The binder, an antibody Fv, covers a surface of a phage tail protein made mostly of loops rich in acidic residues, alongside hydrophobic strand residues and a helical stretch bearing a lysine.

Target sequence: MSKLEREAMATYLDSTFKRVVASASWVLVGDDIEDMSVELNPDTETTKNILGQTKTRDNGYEPSMDADPFYADPDNKLYPVLRDIALERKKGDACKTLMLEVIVEDTAATNHLAYVREVIVKPQSYGGDTAGLNIPFAVSEDGKFTKGYVSAASLKTGTPEFNEGAAPASDKSTSLA

Starting design: VH: QVQLQESGPGLVKPSETLSLTCTVSGFSRISKRYHWVRQAPGKGLEWLGVIYVLLPDKYNTPFTSRLTISVDTSKNQFSLKLSSVTAADTAVYYCARQRRGAADHWGQGTLVTVSS VL: EIVLTQSPDFQSVTPKEKVTITCRASQSVFNYLHWYQQKPDQSPKLLIKHATTLESGIPSRFSGSGSGTDFTLTINSLEAEDAATYYCQQFRSYPKTFGQGTKLEIK

Computed backbone of the complex, before any changes:
């Protein structure tokens, strides 16, 4: 079908930090990260890209993700939250939010595979460089996830809407899983 | 190696629709951001818009009512349609791929002349 | 819309000279600024990304500096093939905008 890579992935964080899917305010992470892959860290090794994930079991995986420098930008809904976590040295549940991952395997599809996970967001520093103030952060997760889908239409609005479970049949040729 | 190539009619009549296609070859993800940029003869570069499958399309303000950018994944192509053209739309049109915030690959450009 | 103003519009230069081109933004773009080179009858070519990062394959005589609203492209020992028009571009916000260009010619 397409000669391009069979998958594209977008990662969002819920800027409300309330861990309620229905009220999440999704903000795209890594504004220009277009060659993403998930790092699966087997018991003995770590694999990593621009964004990483860790998952753990006895012989399982520890996915992890590091974001590029996050500059102070009053238009980015994540900034005030990351700032407050860093400056107030928040811990525990205050650092927990939801992460939405959308996987686009076919740009013509009306629905795309998606996952929602609970994650811990830890600012790594708070300071600046010559370009401006930034807050690099790391994201880690405990391996739990909810599988679902996001409609192509909601993606194009810039406010993805996650729906749990199998996508409904979006054309007449696809009726059952 | 990624390559981009613009194609389409070189001459368009005023008030008609300018239609161009950018063909992507080599290894490039369809999920990349692709831009259209034009350059009137003897003038500077003008950004027209961007398409990205995971986010809303964006168009430069003067073009929001006239410009449509779309993608055809089965042909590894994306296109530009600019309606109601005038002589002011005469330009070399480029497509470009964005990676890490910058346009790292550009097509050769195609001249479109708007004339009776 | 963020307006980028380059200076100078045109400069006639001698090989081996150090050349400086400036770009001023109407509001802060942090480091979200790129420099492109366009030779006659050619497509633009990326030189510098994020104000200071040299693109792979670009000669080390090119460098970028600045942040916020004031940016500089420097060519530390001009060569004849550097005769071209140079553009800055911001990508902090839509619409993405270019400077008006700076044309360098060899004396």
């Amino acid at each position: 079908m397409s000669k391009l890579e069979r998958e594209a992935m977008a990662t969002y964080l819920d800027s409300t930090f309330k861990r309620v899917v229905a009220s999440a305010s999704w903000v795209l992470v890594g504004d220009d990260i277009e060659d993403m892959s998930v790092e699966l860290n087997p018991d003995t090794e770590t694999t990593k890209n621009i964004l990483g994930q860790t998952k753990t079991r006895d012989n399982g995986y520890e996915p992890s993700m590091d974001a590029d420098p996050f500059y102070a930008d009053p238009d980015n809904k994540l900034y005030p939250v990351l700032r407050d976590i860093a400056l107030e040295r928040k811990k525990g549940d205050a650092c927990k939010t939801l992460m939405l991952e959308v996987i686009v395997e076919d740009t013509a599809a009306t629905n795309h595979l998606a996952y929602v996970r609970e994650v811990i967001v830890k600012p790594q520093s708070y300071g600046g460089d010559t370009a401006g103030l930034n807050i690099p952060f790391a994201v880690s997760e405990d391996g739990k996830f909810t599988k679902g889908y996001v409609s192509a239409a909601s993606l194009k609005t810039g406010t993805p809407e996650f729906n749990e479970g199998a996508a409904p049949a979006s054309d007449k040729s696809t009726s059952l899983a | 190696q990624v390559q981009l190539q613009e194609s389409g009619p070189g001459l368009v009549k005023p008030s008609e629709t300018l239609s161009l296609t950018c063909t992507v070859s080599g290894f490039s993800r369809i999920s990349k951001r692709y831009h259209w940029v034009r350059q009137a003869p003897g003038k500077g570069l003008e950004w027209l818009g961007v398409i990205y499958v995971l986010l809303p399309d964006k168009y430069n303000t003067p073009f929001t009512s006239r410009l449509t950018i779309s993608v055809d994944t089965s042909k590894n192509q994306f296109s530009l349609k600019l309606s109601s053209v005038t002589a002011a739309d005469t330009a070399v049109y480029y497509c470009a791929r964005q990676r890490r915030g910058a346009a790292d690959h550009w097509g050769q450009g195609t001249l479109v002349t708007v004339s009776s | 819309e963020i307006v980028l103003t380059q200076s100078p519009d045109f400069q006639s230069v001698t090989p081996k000279e150090k050349v400086t081109i400036t770009c001023r933004a109407s509001q802060s773009v942090f480091n979200y600024l790129h420099w492109y080179q366009q030779k006659p009858d050619q497509s633009p070519k990326l030189l510098i990304k994020h104000a200071t990062t040299l693109e792979s394959g670009i000669p080390s005589r090119f460098s970028g500096s600045g942040s916020g609203t004031d940016f500089t492209l420097t060519i530390n020992s001009l060569e004849a093939e550097d005769a071209a028009t140079y553009y800055c571009q911001q990508f902090r916000s839509y619409p993405k905008t270019f400077g008006q260009g700076t044309k360098l010619e060899i004396k």

All structures and binding effects here are model predictions, not experimental findings. Binder residues are marked VH or VL, and unmarked residues belong to the target. Numbering runs sequentially along each chain. Each candidate is built on and compared with the baseline, the best design so far.

## Candidate 1

What do VH S31R, VH P56S and VL N31M do together?

Prediction: The candidate is a poorer predicted binder, so the baseline stays. VH Ser31 originally rests against Ala8, and VH Pro56 against Lys156, Thr157 and Gly158, while VL Asn31 has no steady partner. Disturbing that packing may hurt, but no reliable pose emerges to confirm it.

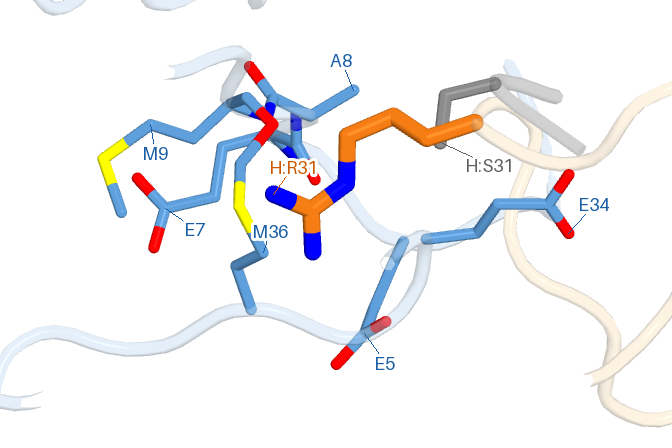
VH S31R, laid onto the earlier pose near Glu7, Ala8 and Glu34, with the old side chain gray, the new one orange and target residues blue. Here and below, any dashes link polar atoms that lie close in one sampled model; the text counts only contacts that most of the models share.

## Candidate 2

How does VH S31R fare alone?

Prediction: It is inferior by the score and is dropped. The pose is again uncertain. Despite the acidic surroundings, arginine may be too bulky where serine meets Ala8.

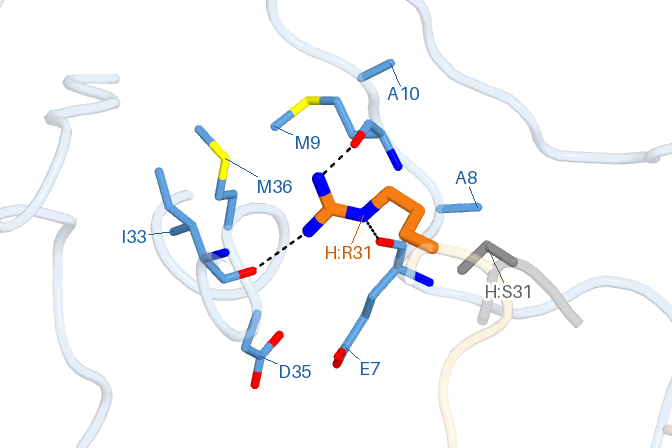
VH S31R beside Ala8, Met9 and Asp35.

## Candidate 3

What follows from VH R29K?

Prediction: Modelled binding is about the same, and the baseline stands. The arginine's salt bridge to Glu5 gives way to a lysine grazing Glu7 in a shifted pose, suggesting that this bridge is dispensable.

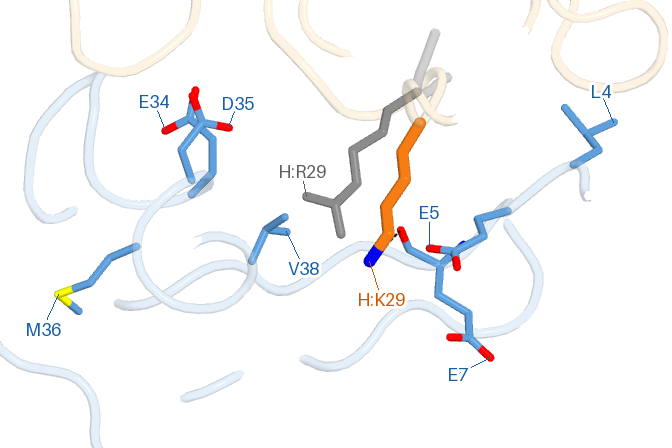
VH R29K near Glu5 and Glu7.

## Candidate 4

How do VH S31P, VH K32L, VH Y52N and VL S93G combine?

Prediction: They bring a predicted gain and enter the baseline. VH Leu32 meets hydrophobic Ile33, where lysine lay against Glu34. VH Pro31 gives up Ala8, VH Asn52 keeps the backbone hydrogen bond to Lys156, and VL position 93 still has no steady partner.

As the pose shifts, VL Phe30 reaches Asp73, VL Ser67 hydrogen-bonds to Thr130 and the Ala131 backbone, and VH Gly101 loses its bond to Asp32. The hydrophobic pairing may help, but no edit is isolated.

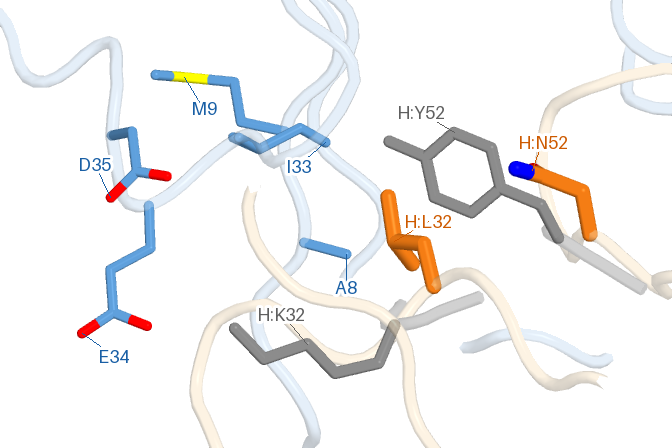
VH K32L and VH Y52N with Ala8, Ile33 and Glu34.

## Candidate 5

What happens with VH R29H, VH P56G and VL N31Y?

Prediction: The predicted loss is large, and the edits are discarded. In the baseline, VH Pro56 touches Lys156 and Gly158, VL Asn31 touches Tyr71, and VH Arg29 lacks a steady partner. The candidate cannot be placed reliably. Glycine may loosen CDR-H2, or tyrosine may crowd Tyr71.

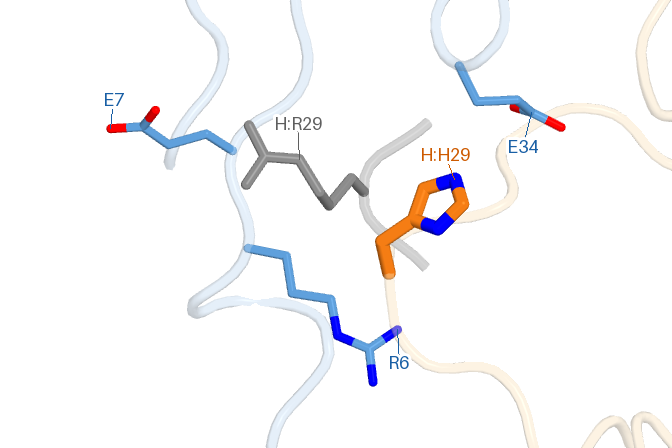
VH R29H near Arg6, Glu7 and Glu34.

## Candidate 6

Where do VH I30G, VH R99E and VL F30Y lead?

Prediction: The candidate is about level by the score and is not kept. VH position 30 trades a faint touch on Glu7 for one on Thr107. VH Glu99 loses arginine's salt bridge to Glu34 and approaches like-charged Glu5. VL Tyr30 keeps Tyr71, swaps Asp73 for Ala131 and hydrogen-bonds to the Ala72 backbone. New contacts in the shifted pose, including a salt bridge from VH Arg97 to Glu5, may offset the losses.

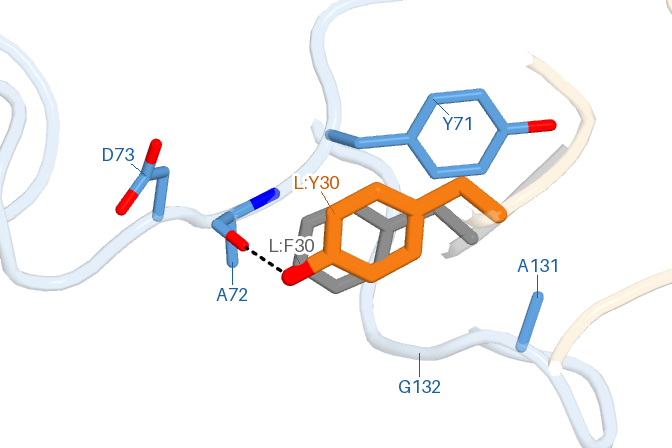
VL F30Y beside Tyr71, Ala72, Asp73 and Ala131.

## Candidate 7

What about VH I30F, VH N52F and VH R99E?

Prediction: Expected binding hardly changes, so the baseline remains. VH Phe30 lies against Thr107 instead of brushing Glu7, and VH position 99 again loses its bridge. VH Phe52 retains the bond to Lys156, which uses the binder's backbone and so may tolerate varied side chains.

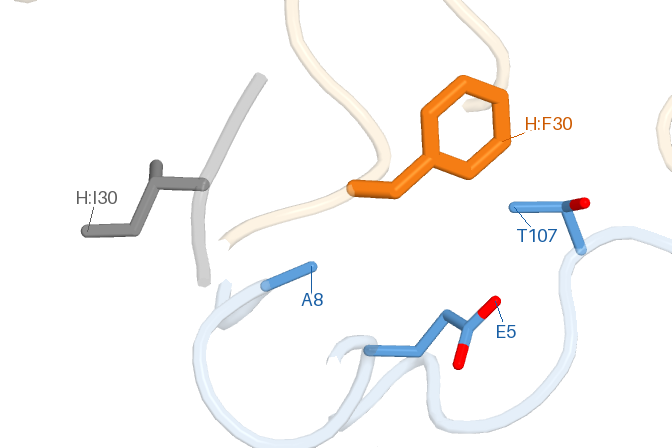
VH I30F near Glu5, Ala8 and Thr107, with the old binder laid onto the new pose.

## Candidate 8

What is the effect of VH R33A, VH R99Y and VL K96R?

Prediction: This candidate is superior by the score and becomes the baseline. Salt bridges vanish from VH Arg33 to Asp31, VH Arg99 to Glu34 and VH Arg100 to Asp35. None of the new residues makes steady contact, though VH Leu54 gains Leu155. The contacts do not readily explain the gain.

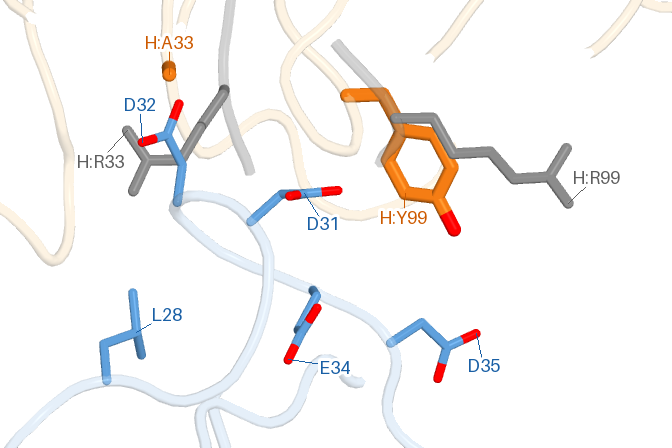
VH R99Y and VH R33A with Asp31, Glu34 and Asp35.

## Candidate 9

How do VH I30F, VL F30G and VL F91W fare?

Prediction: The design is predicted to bind more weakly and is set aside. VH Ile30 nestles among Glu5, Arg6, Glu7, Val104 and Thr107, whereas phenylalanine only skims Thr107. VL Gly30 reduces packing on Tyr71, Ala72, Asp73 and Ala131 to a faint touch on Tyr71, and VL Trp91 loosens the contact with Asp31. The pose shifts, and lost packing may outweigh new CDR-H2 backbone bonds to Lys156.

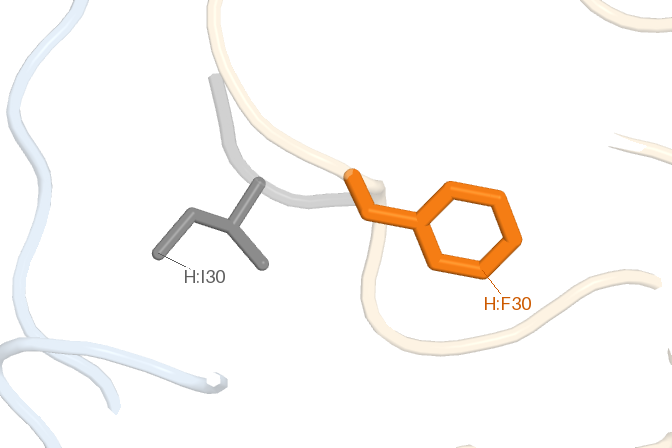
VH I30F, with the old binder laid onto the new pose and no target residue close enough to draw.

## Candidate 10

What does VH I30F do by itself?

Prediction: Computed binding is about even, and the baseline holds. Phenylalanine gives up Glu5 through Glu7 but keeps Val104 and Thr107 and adds Asp106. Either hydrophobic side chain seems to fit.

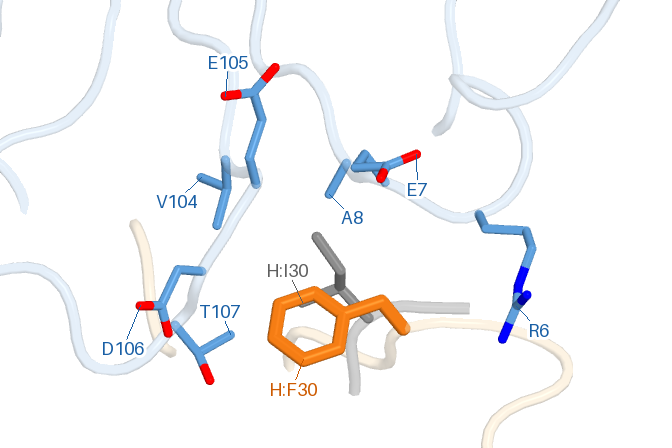
VH I30F beside Val104, Asp106 and Thr107.

## Candidate 11

What if VH I30F comes with VH Y34V and VL F91W?

Prediction: The result is a better predicted binder, and all three edits carry forward. VH Phe30 leaves isoleucine's partners for Leu4, VL Trp91 loses Asp31, and VH Leu54 loses Leu155. VH position 34 has no steady target contact before or after. These contacts do not account for the gain, which may be indirect.

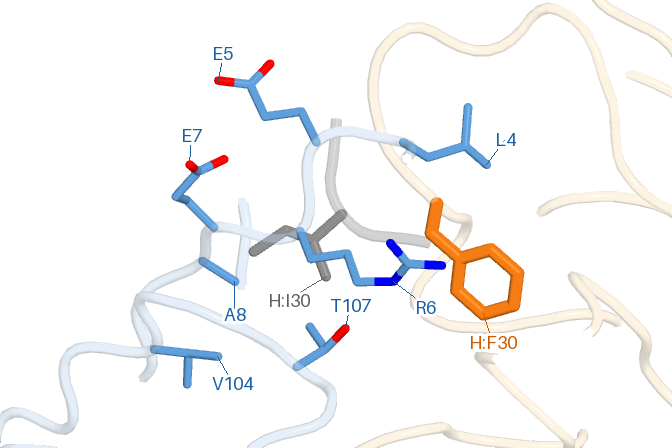
VH I30F with Leu4, Val104 and Thr107.

## Candidate 12

What comes of VH P31E, VH L55V and VH P56M?

Prediction: The candidate is far inferior by the score and is dropped. In a shifted pose, VH Glu31 sits near like-charged Glu34, where proline had no steady partner. The shorter VH Val55 loses Leu28 and Ile33, although its backbone bonds to Lys156. VH Met56 touches Thr157 instead of Lys156 and Gly158. Repulsion and lost packing may both contribute.

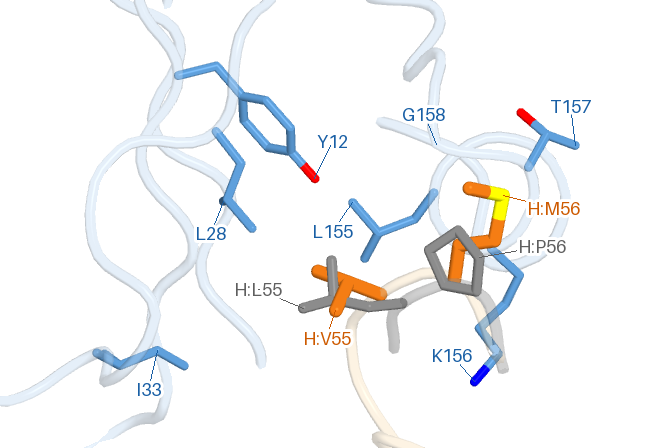
VH P56M and VH L55V with Leu28, Ile33, Lys156 and Thr157.

## Candidate 13

How does the design respond to VH F27V, VH F30R and VH L32R?

Prediction: There is a predicted loss, leaving the baseline unchanged. VH Val27 loses a light touch on Leu4, and VH position 30 moves from Leu4 to Thr107. VH Arg32 gives up Ile33 and only grazes Leu28, while VH Leu54 also loses Ile33. A charged side chain probably suits this hydrophobic spot poorly.

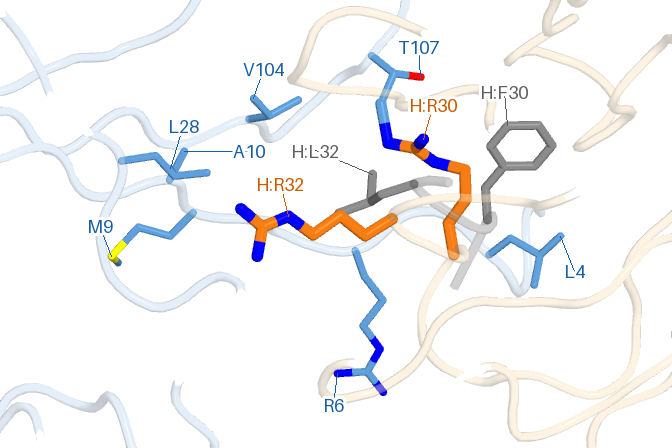
VH F30R and VH L32R with Leu4, Leu28 and Thr107.

## Candidate 14

What does VL F30G do alone?

Prediction: The design is predicted to bind far more tightly and becomes the baseline. Removing the ring ends its contacts with Tyr71, Ala72 and Asp73, and VL Asn31 and VL Tyr32 also release Tyr71. In the shifted pose, VH Arg29 meets Glu105, and VH Phe30 gains packing and a backbone hydrogen bond with Thr107. Glycine may let VH settle more favorably. The same edit was part of Candidate 9's loss, so its benefit appears to depend on the surrounding sequence.

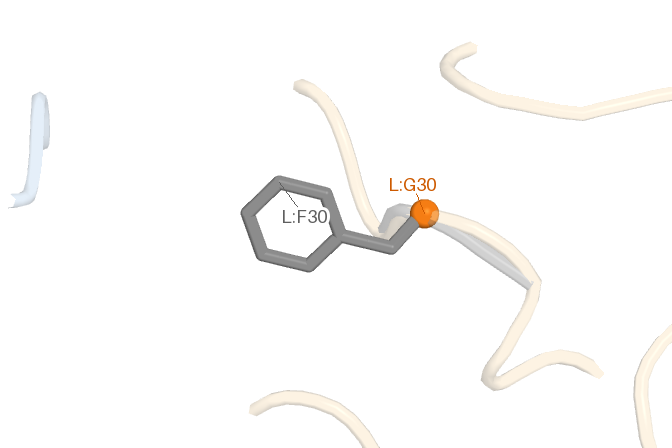
VL F30G, with the old binder laid onto the new pose and no target residue within drawing range.

## What the predictions favor

Candidate 14 is the best design overall, a far better predicted binder than the start, with a confidently modelled interface. It carries VH I30F, S31P, K32L, R33A, Y34V, Y52N and R99Y, plus VL F30G, F91W, S93G and K96R.

Final design: VH: QVQLQESGPGLVKPSETLSLTCTVSGFSRFPLAVHWVRQAPGKGLEWLGVINVLLPDKYNTPFTSRLTISVDTSKNQFSLKLSSVTAADTAVYYCARQYRGAADHWGQGTLVTVSS VL: EIVLTQSPDFQSVTPKEKVTITCRASQSVGNYLHWYQQKPDQSPKLLIKHATTLESGIPSRFSGSGSGTDFTLTINSLEAEDAATYYCQQWRGYPRTFGQGTKLEIK

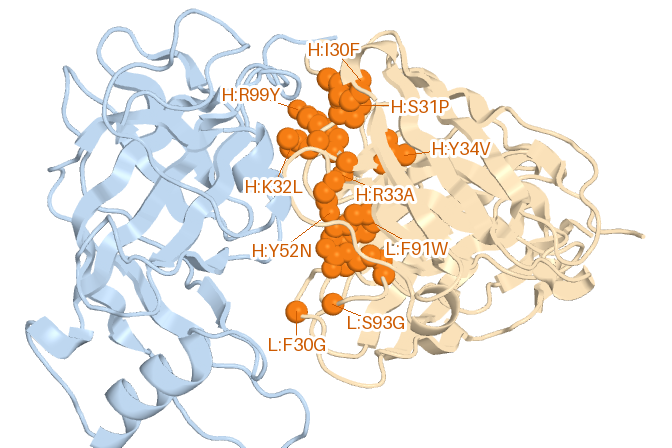
The whole final complex, with the target pale blue, the binder pale orange and side chains that differ from the start as orange spheres.

The predictions favor a hydrophobic core supplied by VH: Phe30 and Val53 against the target's Thr107, Leu32 and Leu55 against its Ile33, and Leu54 against its Val104, His112 and Leu155. Lys156 is held by backbone bonds from VH Asn52 and VH Leu55, packing from VH Pro56 and a salt bridge from VH Asp57.

Arginines meet the acidic loops, pairing VH Arg29 with Asp35, VH Arg97 with Glu5, VL Arg92 with Asp73 and VL Arg96 with Asp32. Individual salt bridges often seem expendable, however. In this final setting, VL position 30 favors glycine over phenylalanine.

The predictions disfavor arginine at VH position 31. On weaker evidence from combined edits, they also argue against glutamate there, arginine at VH position 32, shortening VH Leu55 and replacing VH Pro56.